Researcher: A phenylalanine on a helix of the target, a DUF3846 domain-containing protein from Muribaculaceae, sits at the centre of the site this nanobody covers.

The target sequence: MKLLPDKAYLIKENGEICQIKPGNGTDFVLEEVQWYVAGFIEVVRLNNQQIMIVDEEGKFNKGHNVFATAIADLNNAIRGNDYIAGDAVICPSAMFR

The starting nanobody: EVQLLESGGGEVQPGGSLRLSCAASGFTGVSYYMHWYRQAPGKQREWVSTIANSGGINYAESVKGRFTISRDNAKNTLYLQMSSLRAEDTAVYYCARFYYDPGIEVVWGQGTLVTVKP

Modelled complex:
Amino acid sequence: MKLLPDKAYLIKENGEICQIKPGNGTDFVLEEVQWYVAGFIEVVRLNNQQIMIVDEEGKFNKGHNVFATAIADLNNAIRGNDYIAGDAVICPSAMFR
Amino acid sequence: EVQLLESGGGEVQPGGSLRLSCAASGFTGVSYYMHWYRQAPGKQREWVSTIANSGGINYAESVKGRFTISRDNAKNTLYLQMSSLRAEDTAVYYCARFYYDPGIEVVWGQGTLVTVKP
């Protein structure tokens, strides 16, 4: 499966990756992304075009998301031993204002 | 297209050892990660271990100290050395390759069965 930079994806903790779309067709509302990550959100900037949305408290109660961590690491968006926990959303910055 | 083929699965007694291999064919070109996952009957697939392109290594807590991930870049092959095997390690073991090439691509192998008989 190839992930396109202009699309949104749900990166699940178990390694599943699903393309997702905003409910209104243009941008995710806060409650939508909170539902996907199952918590209050933190935004991690990946690059000039893309962000990753994660549960801000995921490290306390969720497992290591190795695919999301690898994506953040490859974009230099996290430091050495840092990691992403729980399900994560990747999308263009324009899809979450 | 990268293709992955696992081998080395089989039956083993508790406390025994096995070495799994995952041969990759196709391209090497950009930064990538290689992973082992496993799926026991009736359970969700779970992460086991990862080796990063840089050589960084991580393990799930349940296998730390018993399993060792390694990679032979010349042979394009990923290994999982499993020791001190337990009944709960019985599963189909999958390798996955995750690589970045203006976008993200994930490829899975077909799996190899490990059975730890009581």
């Amino acid at each position: 499966m190839k992930l396109l930079p202009d699309k949104a994806y749900l990166i699940k903790e178990n390694g599943e990756i699903c393309q997702i779309k905003p409910g209104n067709g243009t941008d995710f509302v806060l409650e939508e992304v909170q539902w996907y990550v199952a918590g209050f959100i933190e935004v991690v900037r990946l690059n000039n075009q893309q962000i990753m949305i994660v549960d801000e408290e995921g490290k306390f109660n969720k497992g290591h998301n190795v695919f999301a961590t690898a994506i953040a690491d490859l974009n230099n968006a996290i430091r050495g031993n840092d990691y992403i926990a729980g399900d994560a959303v990747i999308c263009p910055s324009a899809m979450f204002r | 297209e990268v293709q992955l083929l696992e081998s080395g699965g089989g039956e083993v007694q508790p406390g025994g050892s096995l070495r799994l291999s995952c041969a990759a064919s196709g391209f090497t070109g950009v930064s990538y990660y290689m992973h082992w996952y496993r799926q026991a009957p009736g359970k969700q697939r779970e992460w086991v271990s990862t080796i990063a392109n840089s050589g960084g290594i991580n393990y799930a807590e349940s296998v730390k100290g018993r399993f060792t991930i390694s990679r032979d870049n010349a042979k394009n092959t990923l290994y999982l050395q499993m020791s001190s095997l337990r009944a709960e390690d019985t599963a189909v073991y999958y390798c996955a390759r995750f690589y970045y090439d203006p976008g993200i691509e994930v490829v899975w192998g077909q799996g190899t069965l490990v059975t730890v008989k009581p």

How do they meet?

Modeller: Every structure and binding effect here is computed rather than measured. That phenylalanine, target F67, is surrounded by binder H35, Y37, V106 and W108. Along the same helix, binder W47 covers V66, F98 meets A70 and I71, and Y33 hydrogen-bonds to D73. In CDR3, I104 and V106 pair backbone to backbone with target L3 and M1. Each step is compared with the incumbent, the best design so far.

Researcher: With V106F in the binder, is binding tightened or loosened?

Modeller: Loosened, by the look of the prediction, so valine stays. V106 bonds to the backbone of target M1 while resting against F67. The phenylalanine variant cannot be placed reliably, so crowding is only a guess.

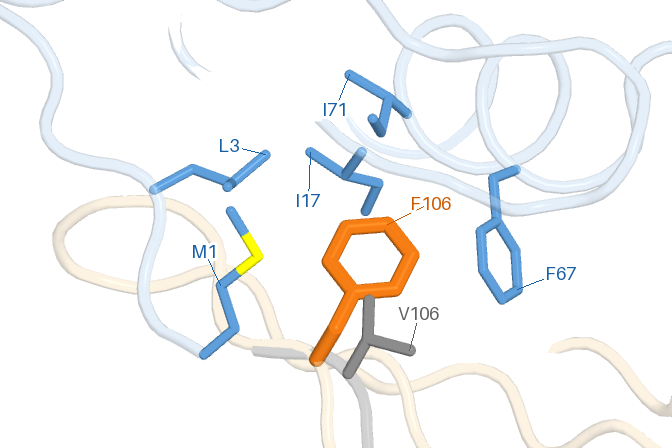
V106F near target M1, L3, I17, F67 and I71, with the old side chain gray, the new one orange and target residues blue. Dashes in these pictures mark polar contacts in a single prediction; a bond that most other predictions lack is treated as absent in the text.

Researcher: Would E105T hurt the binder's grip?

Modeller: No, it is predicted to improve it, and it joins the incumbent. Both side chains only graze target M1 and K2. Elsewhere, binder Y32 gains contact with L74 and D101 a backbone hydrogen bond to K2, while I104 loses its packing against L3. Beta-branched threonine may favor an extended CDR3 backbone.

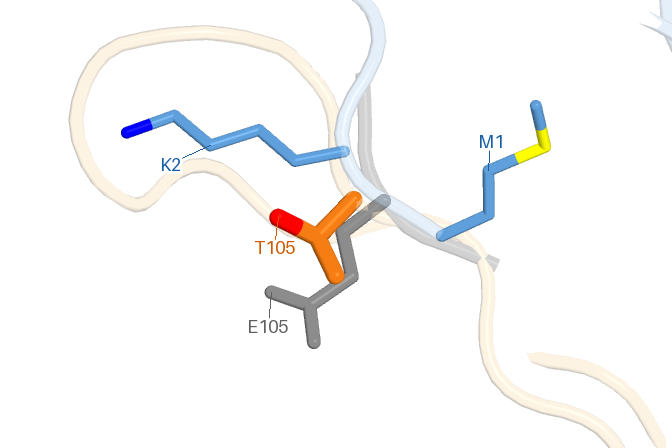
E105T beside target M1 and K2.

Researcher: Are H35Y and F98L together likely to make the binder stickier?

Modeller: Yes, far stickier in the prediction, and both carry forward. In CDR1, H35 now touches just target F67, whereas the longer tyrosine also covers V66 and hydrogen-bonds to its backbone. In CDR3, leucine keeps phenylalanine's contacts with F67, A70 and I71. Binder I104 regains L3, and Y32 leaves L74. This step alone cannot divide the credit.

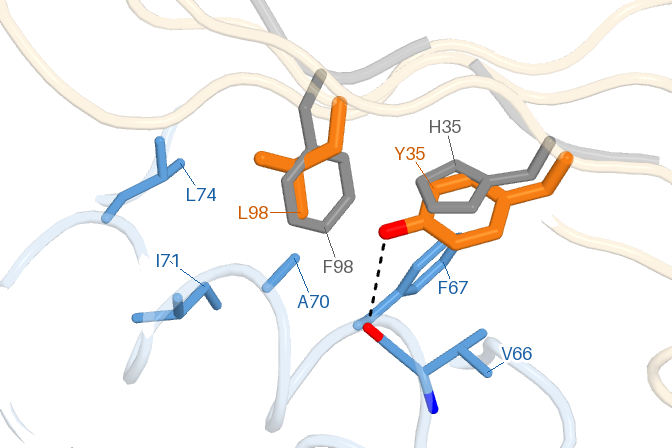
H35Y and F98L against target V66, F67, A70, I71 and L74.

Researcher: Does L98I tighten or loosen binding?

Modeller: It loosens predicted binding, so leucine stays. Isoleucine keeps target F67 but loses A70 and I71. The two are equally large and similarly greasy, which suggests that branching next to the backbone fits this patch less well.

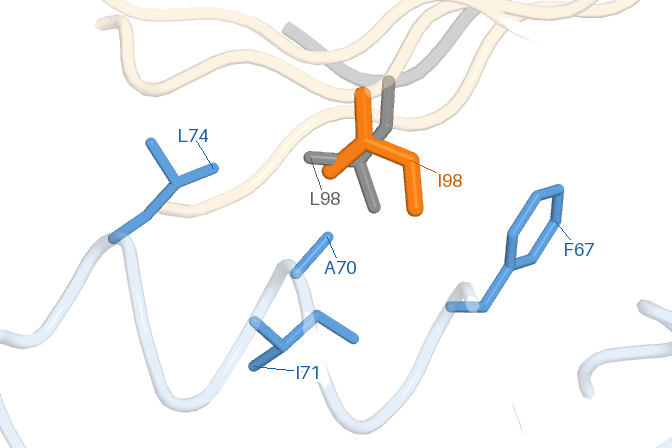
L98I near target F67, A70, I71 and L74.

Researcher: Would the G103V variant weaken the hold on the target?

Modeller: No, the modelled hold improves, and it becomes the incumbent. Glycine makes no lasting contact from this CDR3 position, while valine lies against target K2, L3 and P5. Binder Y100 also gains L74 and a hydrogen bond to N75, though P102 loses a backbone bond to K2. The added nonpolar packing plausibly outweighs that loss.

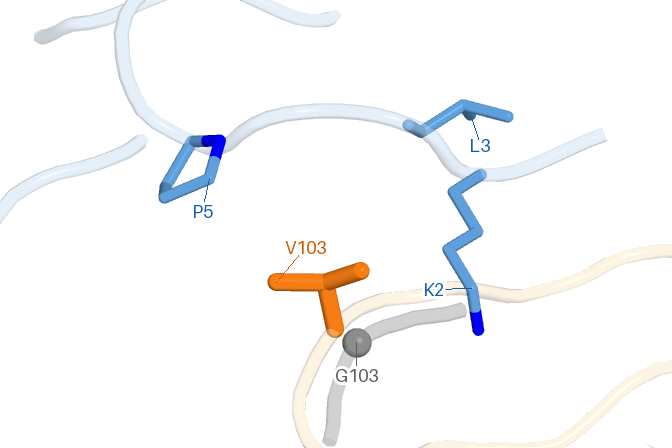
G103V beside target K2, L3 and P5.

Researcher: Is Y100I likely to add stickiness?

Modeller: Yes, it is predicted to, and it is kept. This CDR3 tyrosine touches target L74 and hydrogen-bonds to N75; isoleucine retains only L74. Binder T105 settles against K2, while V103 leaves L3. Perhaps a compact hydrophobe suits L74, and the hydrogen bond is worth little where water competes.

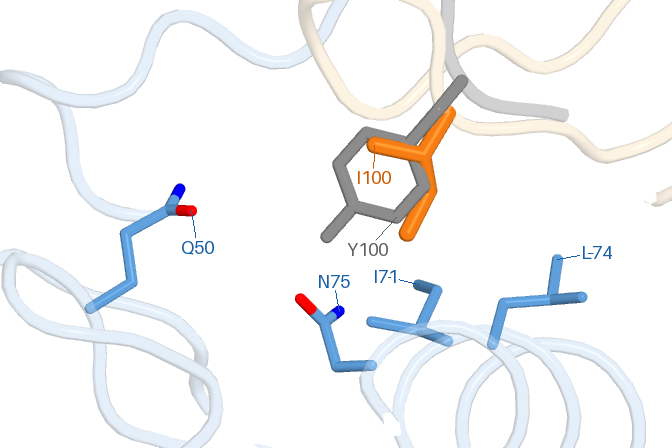
Y100I near target Q50, I71, L74 and N75.

Researcher: With I104R, is binding tighter or looser?

Modeller: Much looser, as modelled, so isoleucine stays. Arginine preserves the backbone bond to target L3 and the packing against L3 and I71, and adds hydrogen bonds to Q50 and N75. However, binder Y35 loses its bond to V66, L98 leaves F67, and Y33 stops packing against D73. Fitting a long, charged side chain among hydrophobes seems to disturb the wider interface.

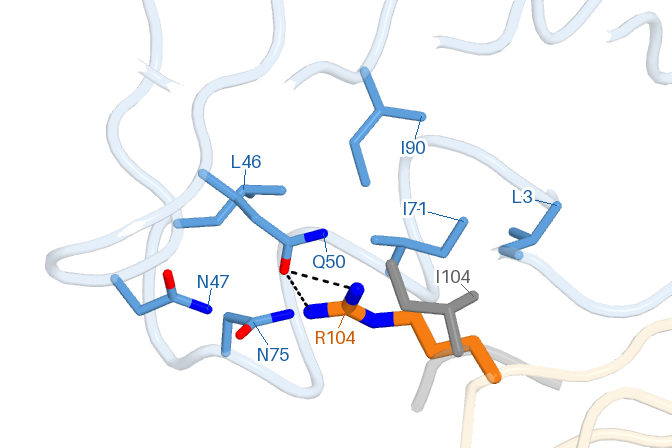
I104R among target L3, Q50, I71, N75 and I90.

Researcher: Would Y35H hurt the grip?

Modeller: Yes, it is expected to weaken binding, and tyrosine remains. Histidine still touches target V66 and F67 but lacks the hydrogen bond to the V66 backbone. That suggests the tyrosine hydroxyl contributes to the earlier paired gain.

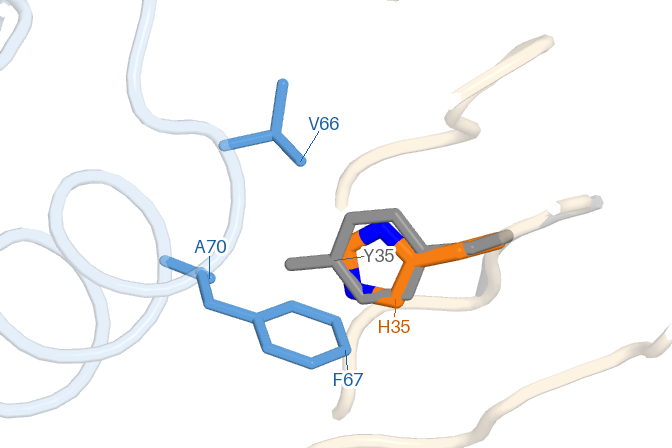
Y35H beside target V66, F67 and A70.

Researcher: Is L98G likely to make the binder stickier?

Modeller: No, far less sticky by prediction, so it is dropped. Leucine's packing against target F67, A70 and I71 gives way to a faint touch on L74, and binder Y35 loses its bond to V66. Removing the side chain probably leaves a hollow at the interface's centre.

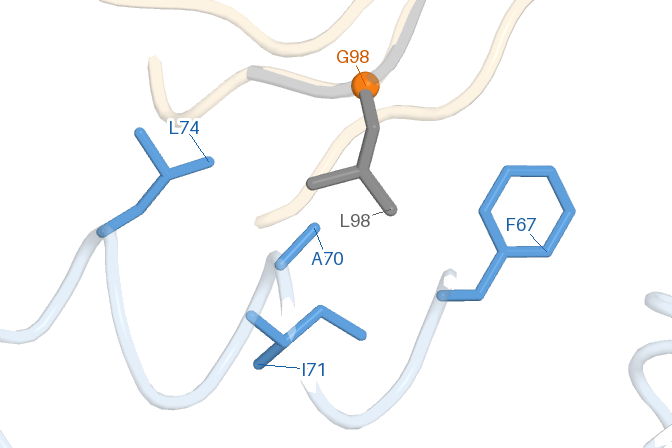
L98G near target F67, A70, I71 and L74.

Researcher: With T105F, is binding tightened or loosened?

Modeller: Seemingly neither in the prediction, so threonine stays. Both residues lie against target K2, and the ring finds no additional partner.

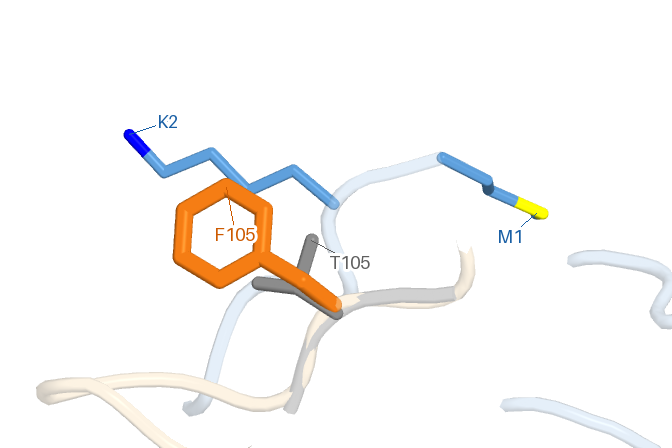
T105F beside target M1 and K2.

Researcher: Would A96Y cost the binder any grip?

Modeller: No, predicted binding holds steady, and the incumbent stands. At the base of CDR3, alanine only brushes target F67. Tyrosine packs against it, but framework W108 loses that contact, so the two effects may cancel.

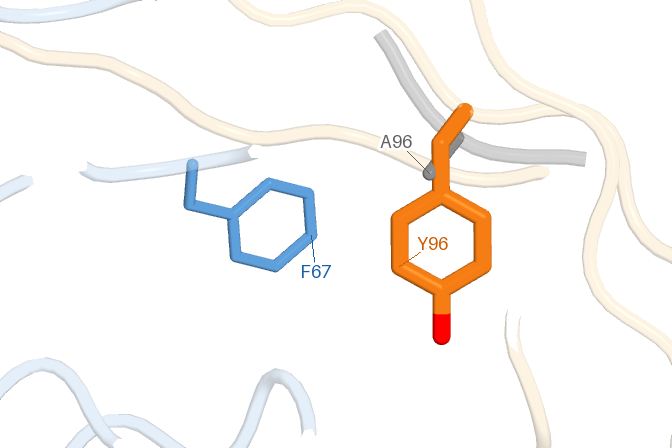
A96Y next to target F67.

Researcher: Is A96S likely to be stickier?

Modeller: No, binding is expected to be unchanged, and alanine stays. Serine is also small and just skims target F67, with no evident partner for its hydroxyl.

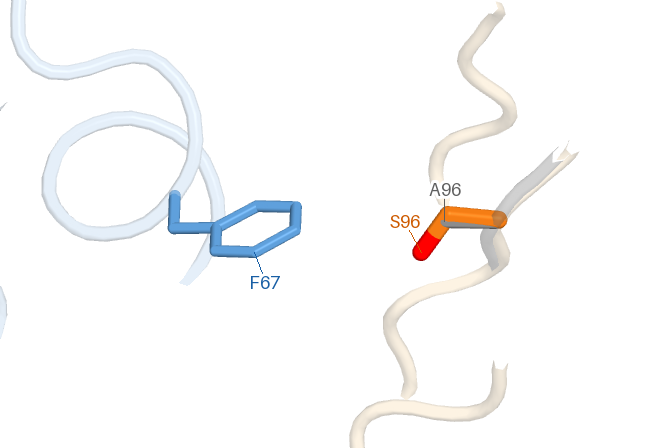
A96S next to target F67.

Researcher: Do Y35H and A52K together tighten or loosen binding?

Modeller: They loosen it, as computed, and neither is kept. Histidine again lacks the bond to target V66. In CDR2, lysine grazes G80 where alanine has no stable contact, while binder Y37 gains G15 and A96 gains F67. Y35H alone also fares worse, so it could account for this result.

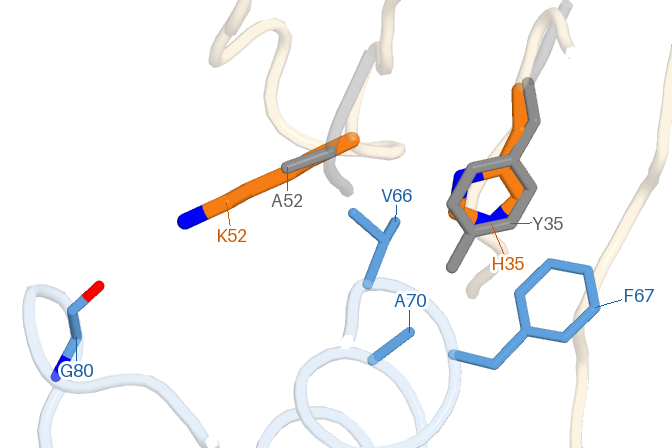
Y35H and A52K with target V66, F67, A70 and G80.

Researcher: Would L98W with T105Y hurt the grip?

Modeller: Yes, predicted binding weakens greatly, so the pair is dropped. Tryptophan keeps target F67 and I71 but trades A70 for L74, and binder Y35 loses its bond to V66. Y105 meets K2 as threonine does. Since position 105 tolerates phenylalanine, tryptophan is the likelier cause, though this step does not isolate it.

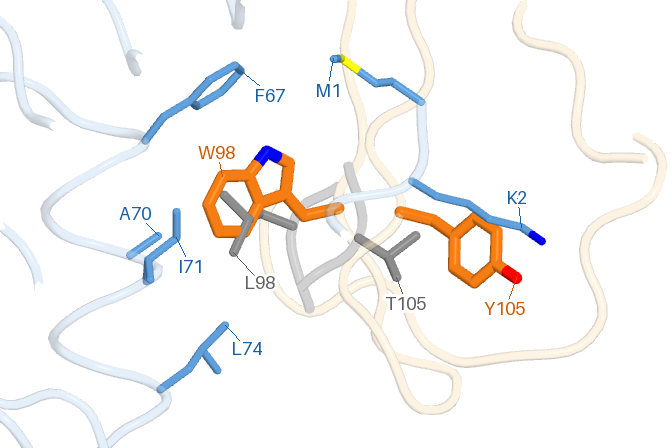
L98W and T105Y with target M1, K2, F67, A70, I71 and L74.

Researcher: Is I104L likely to make the binder stickier?

Modeller: No, it is predicted to be less sticky, and isoleucine remains. Both bond to the backbone of target L3 and touch L3 and I71, so the contacts do not explain the difference.

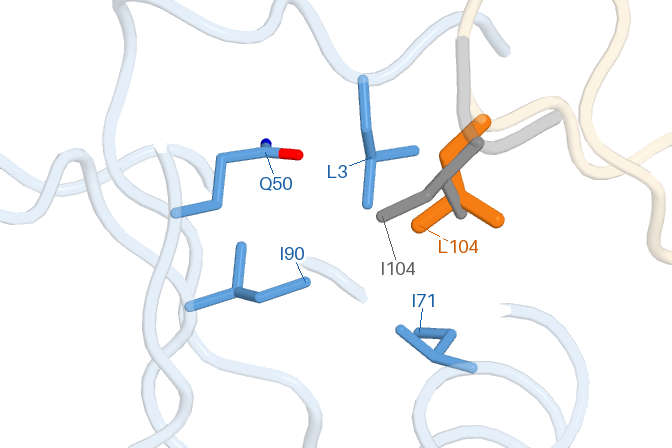
I104L among target L3, Q50, I71 and I90.

Researcher: With L98W alone, is binding tightened or loosened?

Modeller: Greatly loosened, going by the prediction, so leucine stays. Tryptophan retains target F67 and I71 and reaches L3 and I17, but again loses A70. This substitution suffices for a large loss, probably because the double ring is too bulky to sit snugly against the helix.

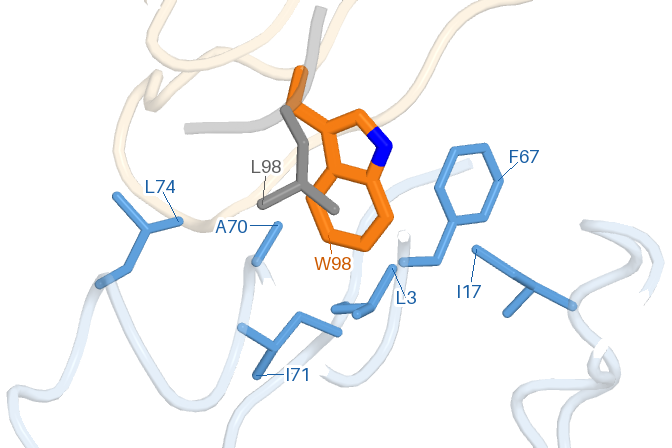
L98W among target L3, I17, F67, A70, I71 and L74.

Researcher: Would G56S hurt the hold on the target?

Modeller: No, modelled binding stays about level, and glycine is retained. Neither residue makes a lasting target contact from this CDR2 position.

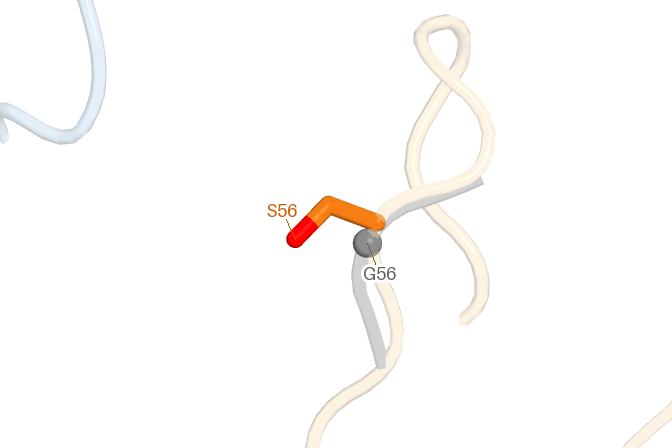
G56S, with no target residue close enough to be drawn.

Researcher: Is I104Y likely to add stickiness?

Modeller: No, it is expected to reduce it, so the incumbent stands. Tyrosine keeps isoleucine's contacts with target L3 and I71, adding L74 and a hydrogen bond to N75. Binder Y32 and Y37 gain contacts too, but I100 loses L74 and Y33 its packing against D73. The ring may displace neighbors that already fit well.

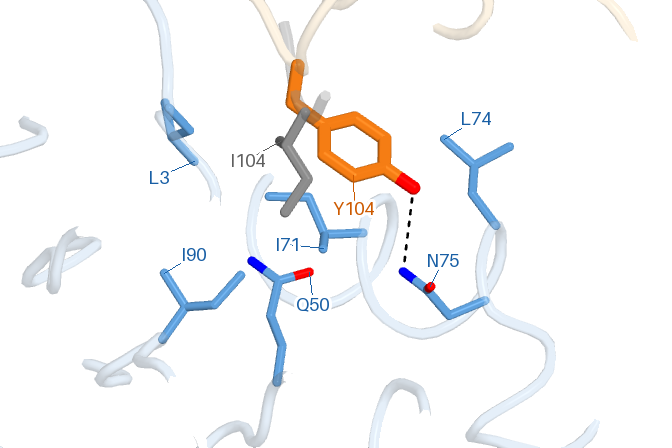
I104Y among target L3, Q50, I71, L74, N75 and I90.

Researcher: With T50K, is binding tighter or looser?

Modeller: Looser in the prediction, so threonine stays. In CDR2, threonine skims target V66, whereas lysine packs against it, and binder Y37 gains G15. Those gains do not explain the loss, though partly burying a charge beside valine could.

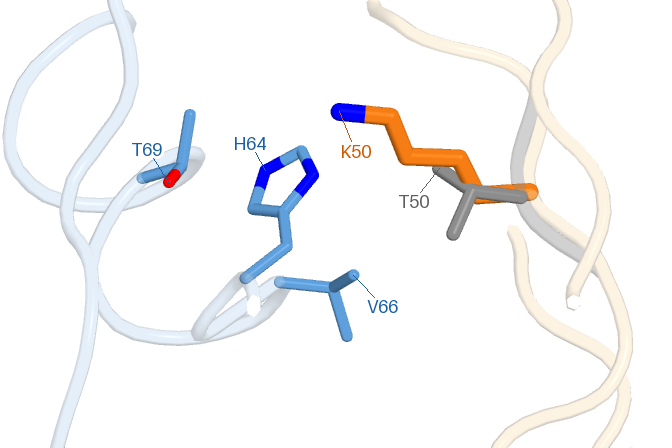
T50K near target H64, V66 and T69.

Researcher: Which design ranks best overall?

Modeller: The one carrying H35Y, F98L, Y100I, G103V and E105T. It is predicted to bind far better than the start, with a confidently modelled interface.

Its sequence: EVQLLESGGGEVQPGGSLRLSCAASGFTGVSYYMYWYRQAPGKQREWVSTIANSGGINYAESVKGRFTISRDNAKNTLYLQMSSLRAEDTAVYYCARLYIDPVITVVWGQGTLVTVKP

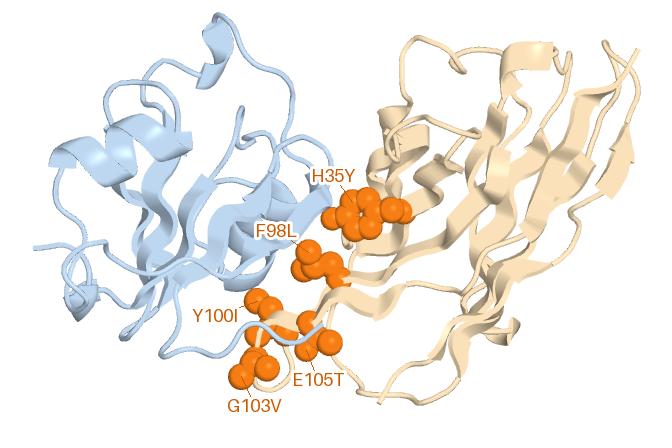
The whole final complex, with the target pale blue, the binder pale orange and side chains that differ from the start as orange spheres.

Researcher: What does this target want from a binder?

Modeller: The predictions favor closely fitted nonpolar cover over the target helix from V66 to L74. Binder L98 sits centrally, Y37, W47 and W108 supply aromatic packing, and I100 covers L74. Tyrosines at binder positions 33 and 35 add hydrogen bonds to target D73 and the V66 backbone. Along the target's N-terminus, they favor beta-branched residues at binder positions 103 to 106, with I104 and V106 pairing through their backbones, although 105 also accepts phenylalanine. Positions 56 and 96 seem indifferent to the substitutions tried.

They disfavor histidine at binder position 35, lysine at 50 and phenylalanine at 106. Even swapping leucine and isoleucine at 98 or 104 costs predicted affinity, as does tyrosine at 104. Above all, they argue against glycine or tryptophan at 98, and against arginine at 104 despite its extra hydrogen bonds.